# Nanobody side chains against a SirA-like protein

How does a binder cover a surface that mixes exposed backbone, opposite charges and nonpolar side chains? This site on a SirA-like protein from Bacillales presents all three. Its polar groups need partners to replace the water they lose, while its nonpolar groups need a matching shape.

Target sequence: MSIKKQDQVLVSGSLDVRGESCPYPELYTLDAIKQLESGQILEVIADCPQSFINVPESAEKHGHKVLNTVKNGSTSYFYIQVK

Starting nanobody (VHH): EVQLVESGGGVVQPGRSLRLSCAASGFTISDYFMHWVRQAPGKGLEWIGYILGRGETRYNPSLKSLVTISRDDSTNTLYLQMNSLRAEDTAIYYCAKDSDPRYGLVDPYSIPYWGKGTLVTVSS

The two are predicted to dock like this:
Amino acid sequence: MSIKKQDQVLVSGSLDVRGESCPYPELYTLDAIKQLESGQILEVIADCPQSFINVPESAEKHGHKVLNTVKNGSTSYFYIQVK
Amino acid sequence: EVQLVESGGGVVQPGRSLRLSCAASGFTISDYFMHWVRQAPGKGLEWIGYILGRGETRYNPSLKSLVTISRDDSTNTLYLQMNSLRAEDTAIYYCAKDSDPRYGLVDPYSIPYWGKGTLVTVSS
């Protein structure tokens, strides 16, 4: 999956965890996923530097699919398909 | 406690513009994802867009060129600007609030807090 801009992605929910210290963006991501159904897509917006690694790794460890990651300055956008 | 009161609806002619307001009480609107949703007669709910606490907006791609969401934090009021209105824009327009400050749902059937709506009729 290539990294691409988010401007035309329609998601099922959006989680904004900018300003949160690690590991909370990863934890809140897993909690938000529980509110979605299989196949739905969650956008996660984070600005903790470690989240660029930790959020996608944690999602994949729990069986979800990271469709795309976009970085714009200090802000990262993750697109995670719930399984 | 949480209250959302929409206003500014009415009968407008095609091609005109209209700004809807949503007065919020019981919470600070800048703390939450705030949404506009509409329902045309005999149709399902259509999500229009939201505004995040930091002021960023996202829109339904089919409506993106026609609408603008804004808010005035000093009056705790959410706005929907609609331009070049057409008969198909006739609907009840609702503002809605998510329960979690960090999380916003695009599926309107999942959004927990709603106003009573304001009717917009686009008719010549």

All structures and effects of edits are inferred from computational predictions, not measured. Numbering is sequential along each chain, with no antibody scheme.

At the start, the binder's CDR3 loop forms backbone hydrogen bonds with target S12, S14 and D16, while CDR1 and CDR2 contribute side chains.

## Variant 1: F33E

The F33E variant shows greatly reduced predicted binding. In CDR1, F33 rests against target S14 and D16. Glutamate would put a negative charge near that aspartate, a plausible penalty, but the variant has no reliable pose to inspect.

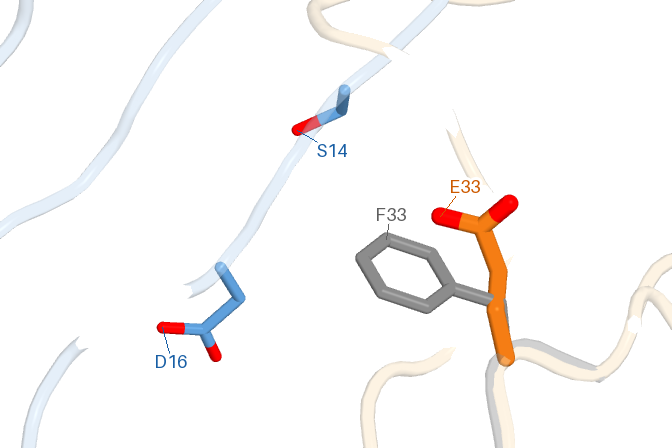
F33E laid onto the earlier design's pose, with the old side chain gray, the new one orange, and target S14 and D16 blue. Each close-up shows one of several predicted models, with close polar atoms joined by dashes; the text counts only contacts that most of the models share.

## Variant 2: F33T

Binding is modeled for F33T, which hurts it. Threonine is uncharged but probably too small to replace the ring against target S14 and D16. The binder's placement is again uncertain, and F33 stays.

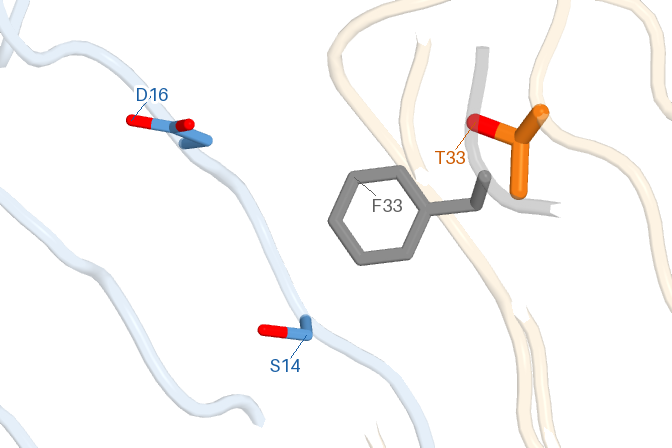
F33T beside target S14 and D16.

## Variant 3: V106I

Versus the best design so far, V106I is predicted to bind about equally well. Both residues at this CDR3 position touch target V11 and S12 and bond backbone to backbone with S12. The extra carbon brings no evident gain, so valine stays.

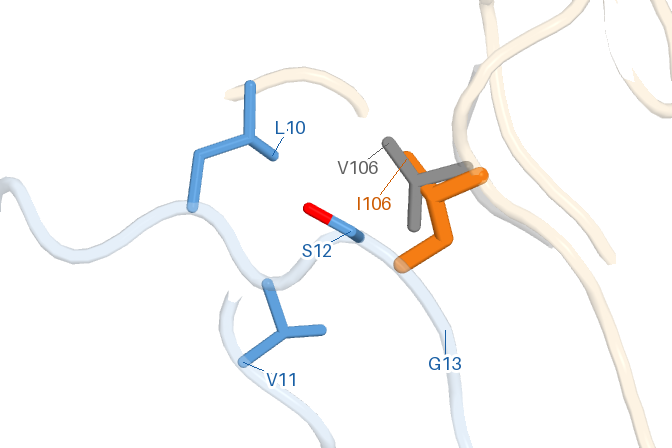
V106I with target L10, V11, S12 and G13.

## Variant 4: L52R

When you put L52R into the binder, predicted affinity roughly holds. This CDR2 position gives up packing against target D16 and brings a positive charge near target R18. Binder Y50 loses its hold on target S14, and binder F33 leaves target D16.

Two gains may compensate: binder R102 forms a salt bridge with target E20, and binder Y103 hydrogen-bonds to the backbone of target A32. The edit is not kept.

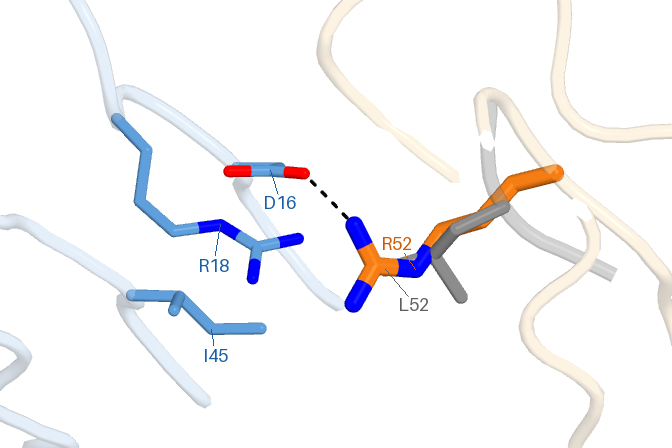
L52R with target D16, R18 and I45.

## Variant 5: Y103N

What is modeled here is Y103N, and it appears to impair binding. In CDR3, Y103 contacts target G13, S14, L15, A32, Q35 and L42. Small, polar asparagine likely suits this largely nonpolar patch poorly, though no dependable pose emerges. The start remains the best design so far.

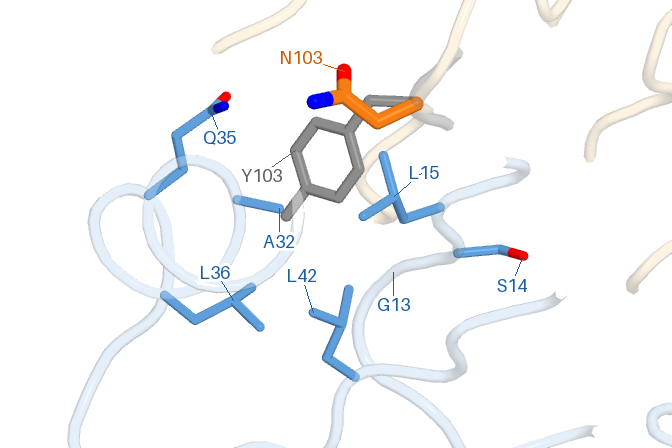
Y103N among target residues including L15, A32, Q35 and L42.

## Variant 6: G53R

The G53R variant is predicted to bind more strongly. Glycine at this CDR2 position has no steady contact, whereas arginine hydrogen-bonds to the backbone of target D16.

Elsewhere, binder Y50 gains a hydrogen bond to the backbone of target S14, and binder R102 pairs with target E20, although binder Y103 leaves target G13. The benefit may therefore be spread across the interface. G53R is carried forward.

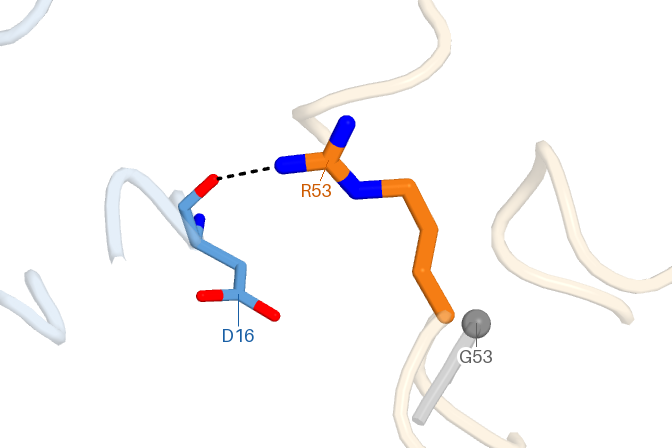
G53R beside target D16.

## Variant 7: E56D

The E56D variant shows improved computed binding. Either acid at this CDR2 position forms a salt bridge with target R18, so the contacts do not explain the gain. Aspartate is one methylene shorter and may lose less freedom on pairing. E56D joins G53R.

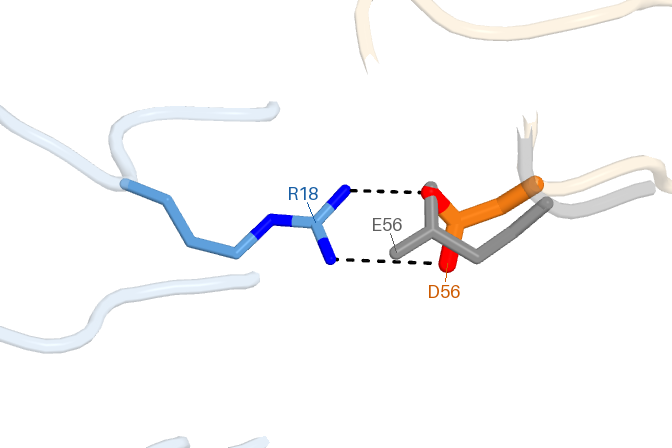
E56D beside target R18.

## Variant 8: Y103L

Binding is modeled for Y103L, which helps it greatly. In the best design so far, tyrosine touches target L15, A32, Q35 and L42. Leucine keeps only L15 and A32.

Together with the asparagine result, this suggests that the patch between strand and helix prefers a compact hydrocarbon, and that fit matters more than breadth of contact. Y103L is carried forward with G53R and E56D.

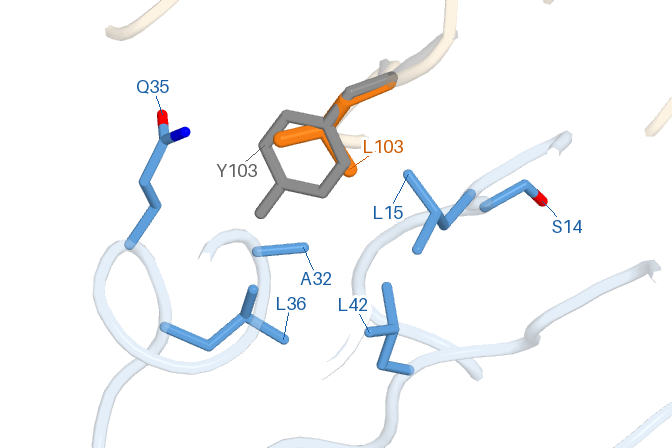
Y103L among target residues including L15, A32, Q35 and L42.

## Variant 9: L52K

Versus the best design so far, L52K is predicted to bind far worse. Lysine trades leucine's packing against target D16 for a hydrogen bond to target S14 and a salt bridge with target E43. Meanwhile, binder Y50 loses its hydrogen bonds to that serine.

The new polar contacts may not repay the cost of stripping water from lysine. Arginine also disturbs Y50 yet is tolerated, though in an earlier design and with gains elsewhere. L52 stays.

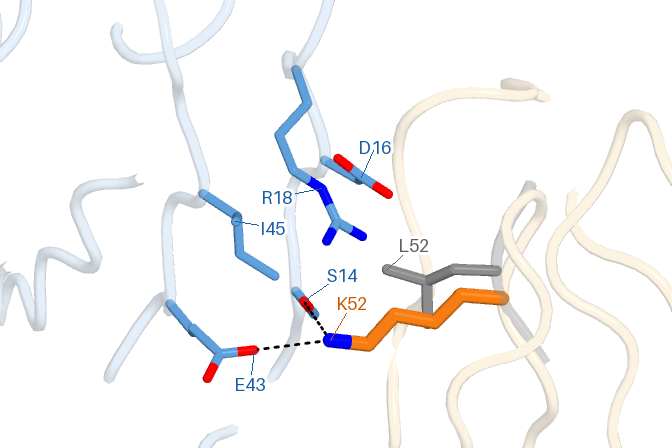
L52K with target S14, D16, R18, E43 and I45.

## Variant 10: R102I

When you put R102I into the binder, predicted affinity falls sharply. In CDR3, R102 bonds backbone to backbone with target D16, forms a salt bridge with target E20 and lies against target Y28. Isoleucine lacks arginine's charge and reach, a likely cause, although its own contacts cannot be assigned with confidence. The edit is dropped.

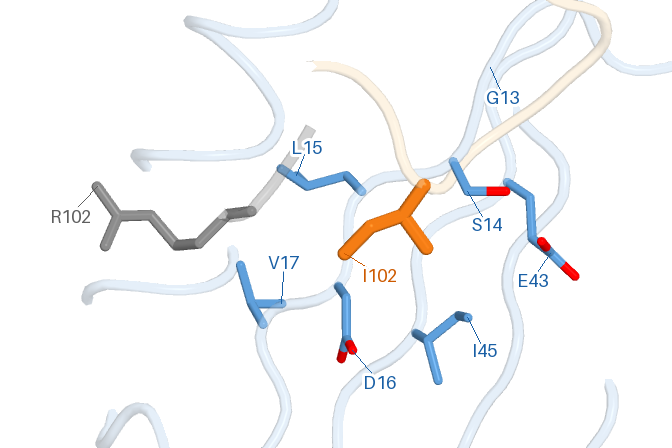
R102I laid onto the earlier design's pose, with target residues including S14, L15, D16 and V17.

## Variant 11: R102H

The edit modeled here is R102H, and it appears to impair binding severely. Histidine could in principle stack against target Y28, but it is short and mostly neutral, making it a poor partner for target E20. No reliable pose tests this idea. Both replacements point to a need for a long, positive side chain, and R102 stays.

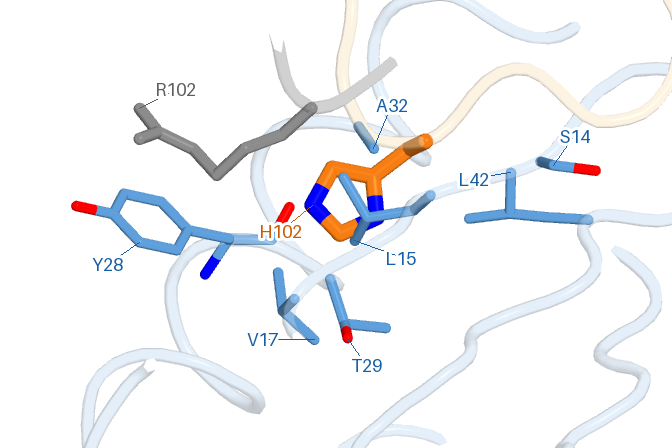
R102H laid onto the earlier design's pose, with target residues including L15, V17, Y28 and T29.

## Variant 12: F33T

The F33T variant, now built on G53R, E56D and Y103L, is expected to bind much less strongly. Threonine makes no steady contact where phenylalanine covers target S14 and D16. Binder L52 shifts from target D16 to S14, and binder R54 gains a hydrogen bond to the backbone of target R18. These adjustments apparently cannot replace the ring, so F33 stays.

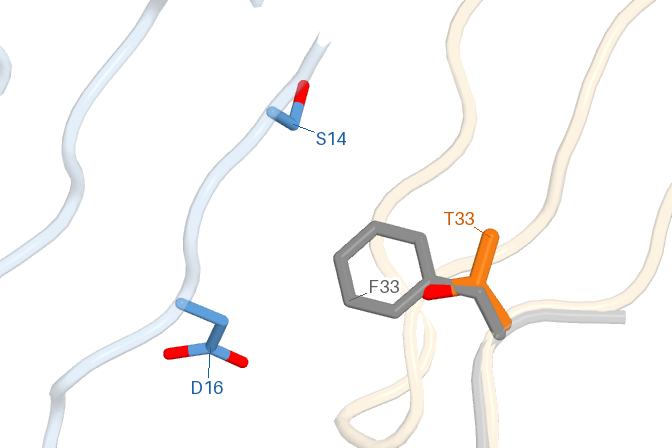
F33T with target S14 and D16.

## Variant 13: V106L

The V106L variant shows greatly reduced predicted binding. Leucine keeps valine's packing and backbone bond with target S12 and adds contact with target G13, while binder L103 reaches target Q35.

However, binder Y50 loses its bond to the backbone of target S14, and binder framework residue P61 leaves target L10. Leucine's different branching may nudge the binder out of position. The edit is not kept.

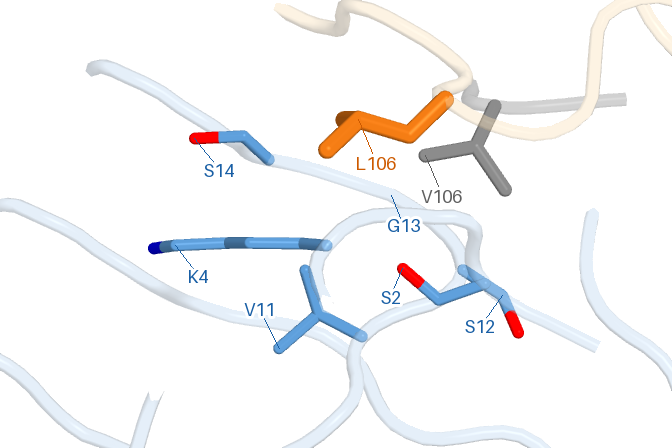
V106L with target residues including V11, S12, G13 and S14.

## Variant 14: V106H

Binding is modeled for V106H, which neither helps nor hurts appreciably. Histidine preserves the contacts with target S12, touches target V11 and G13, and hydrogen-bonds to the V11 backbone.

Binder P61 again leaves target L10, so that loss alone is unlikely to explain the leucine result. Size alone does not explain it either, since histidine is also larger than valine. V106 stays.

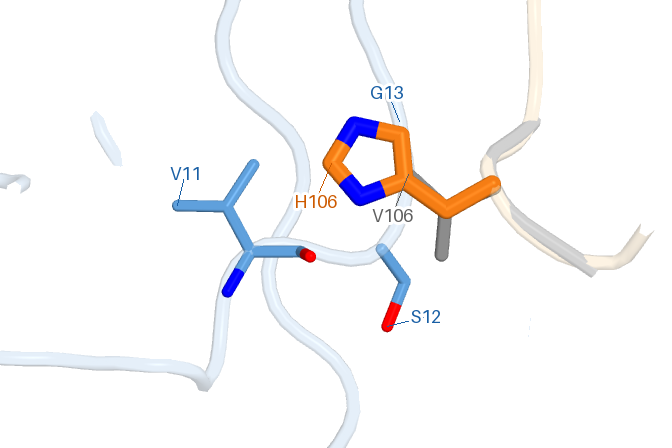
V106H with target V11, S12 and G13.

## Variant 15: L52D

Versus the best design so far, L52D is predicted to bind far worse. Aspartate forms a salt bridge with target R18, but replaces leucine's packing against target D16 with a nearby like charge. Binder R58 gains contact with target V11, while binder Y50 loses its bond to the target S14 backbone and binder P61 leaves target L10.

With both charges close by on the target, a charge of either sign here probably risks repulsion. Leucine stays.

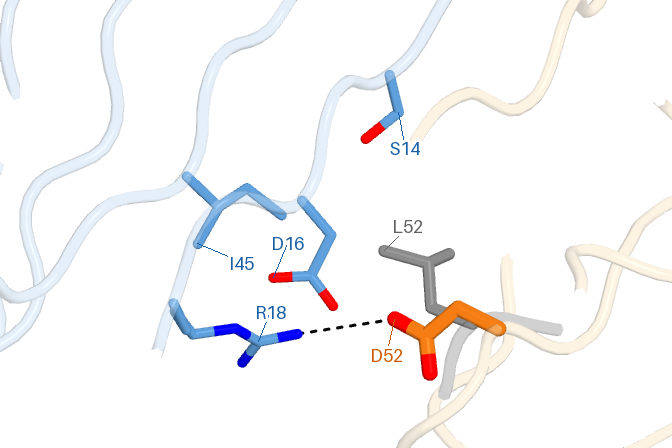
L52D with target S14, D16, R18 and I45.

## Variant 16: R53Y

When you put R53Y into the binder, predicted affinity falls steeply. In the best design so far, R53 only grazes target D16 and R18. Tyrosine rests against the former and hydrogen-bonds to the backbone of the latter, while binder K64 gains a salt bridge with target D7. These added contacts do not explain the decline. R53 stays.

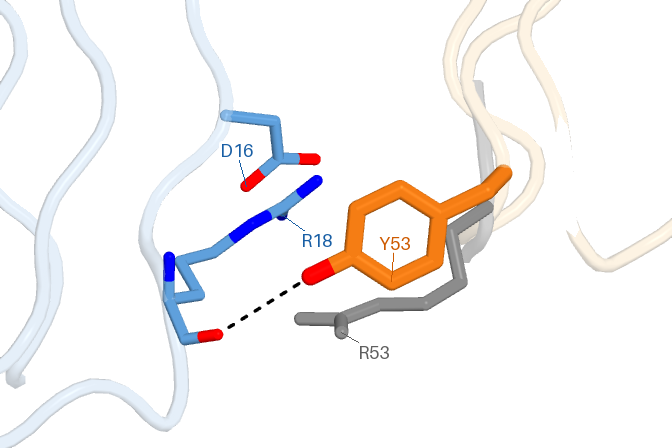
R53Y beside target D16 and R18.

## The final design

The best design overall is variant 8, carrying G53R, E56D and Y103L. It is predicted to bind far better than the start, and its interface is modeled with confidence.

Final sequence: EVQLVESGGGVVQPGRSLRLSCAASGFTISDYFMHWVRQAPGKGLEWIGYILRRGDTRYNPSLKSLVTISRDDSTNTLYLQMNSLRAEDTAIYYCAKDSDPRLGLVDPYSIPYWGKGTLVTVSS

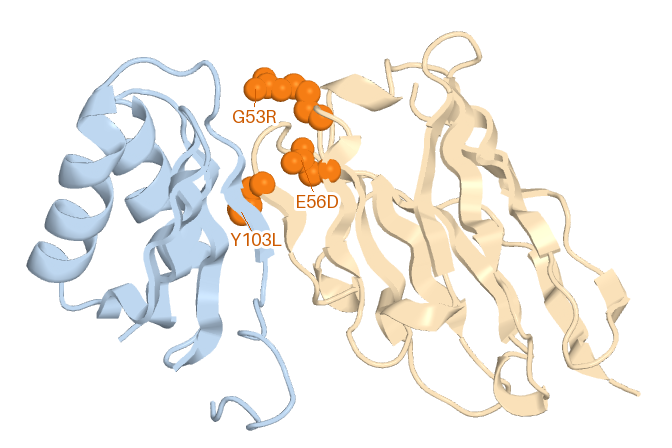
The whole final complex, with the target pale blue, the binder pale orange, and the side chains from G53R, E56D and Y103L as orange spheres.

## What this target wants from a binder

The predictions favor a CDR3 whose backbone at positions 102, 104 and 106 pairs with target D16, S14 and S12. They favor arginine at binder position 102, reaching target E20 and Y28, and leucine at 103, against target L15 and A32. Valine suffices at 106, with isoleucine and histidine tolerated where tried.

Beside target S14 and D16, the preferred binder has aromatic F33, nonpolar L52 and a hydrogen-bonding Y50. It also carries arginine at 53 and a short acid at 56 for target R18, while its R58 pairs with target E43. The roles of Y50 and R58 rest on modeled contacts, since neither is edited.

The predictions argue against removing the ring at 33, shortening and neutralizing 102, or using asparagine at 103, leucine at 106 or tyrosine at 53. Charge at 52 is at best tolerated. Throughout, they favor side chains that suit their surroundings and preserve neighboring interactions over those that simply add contacts.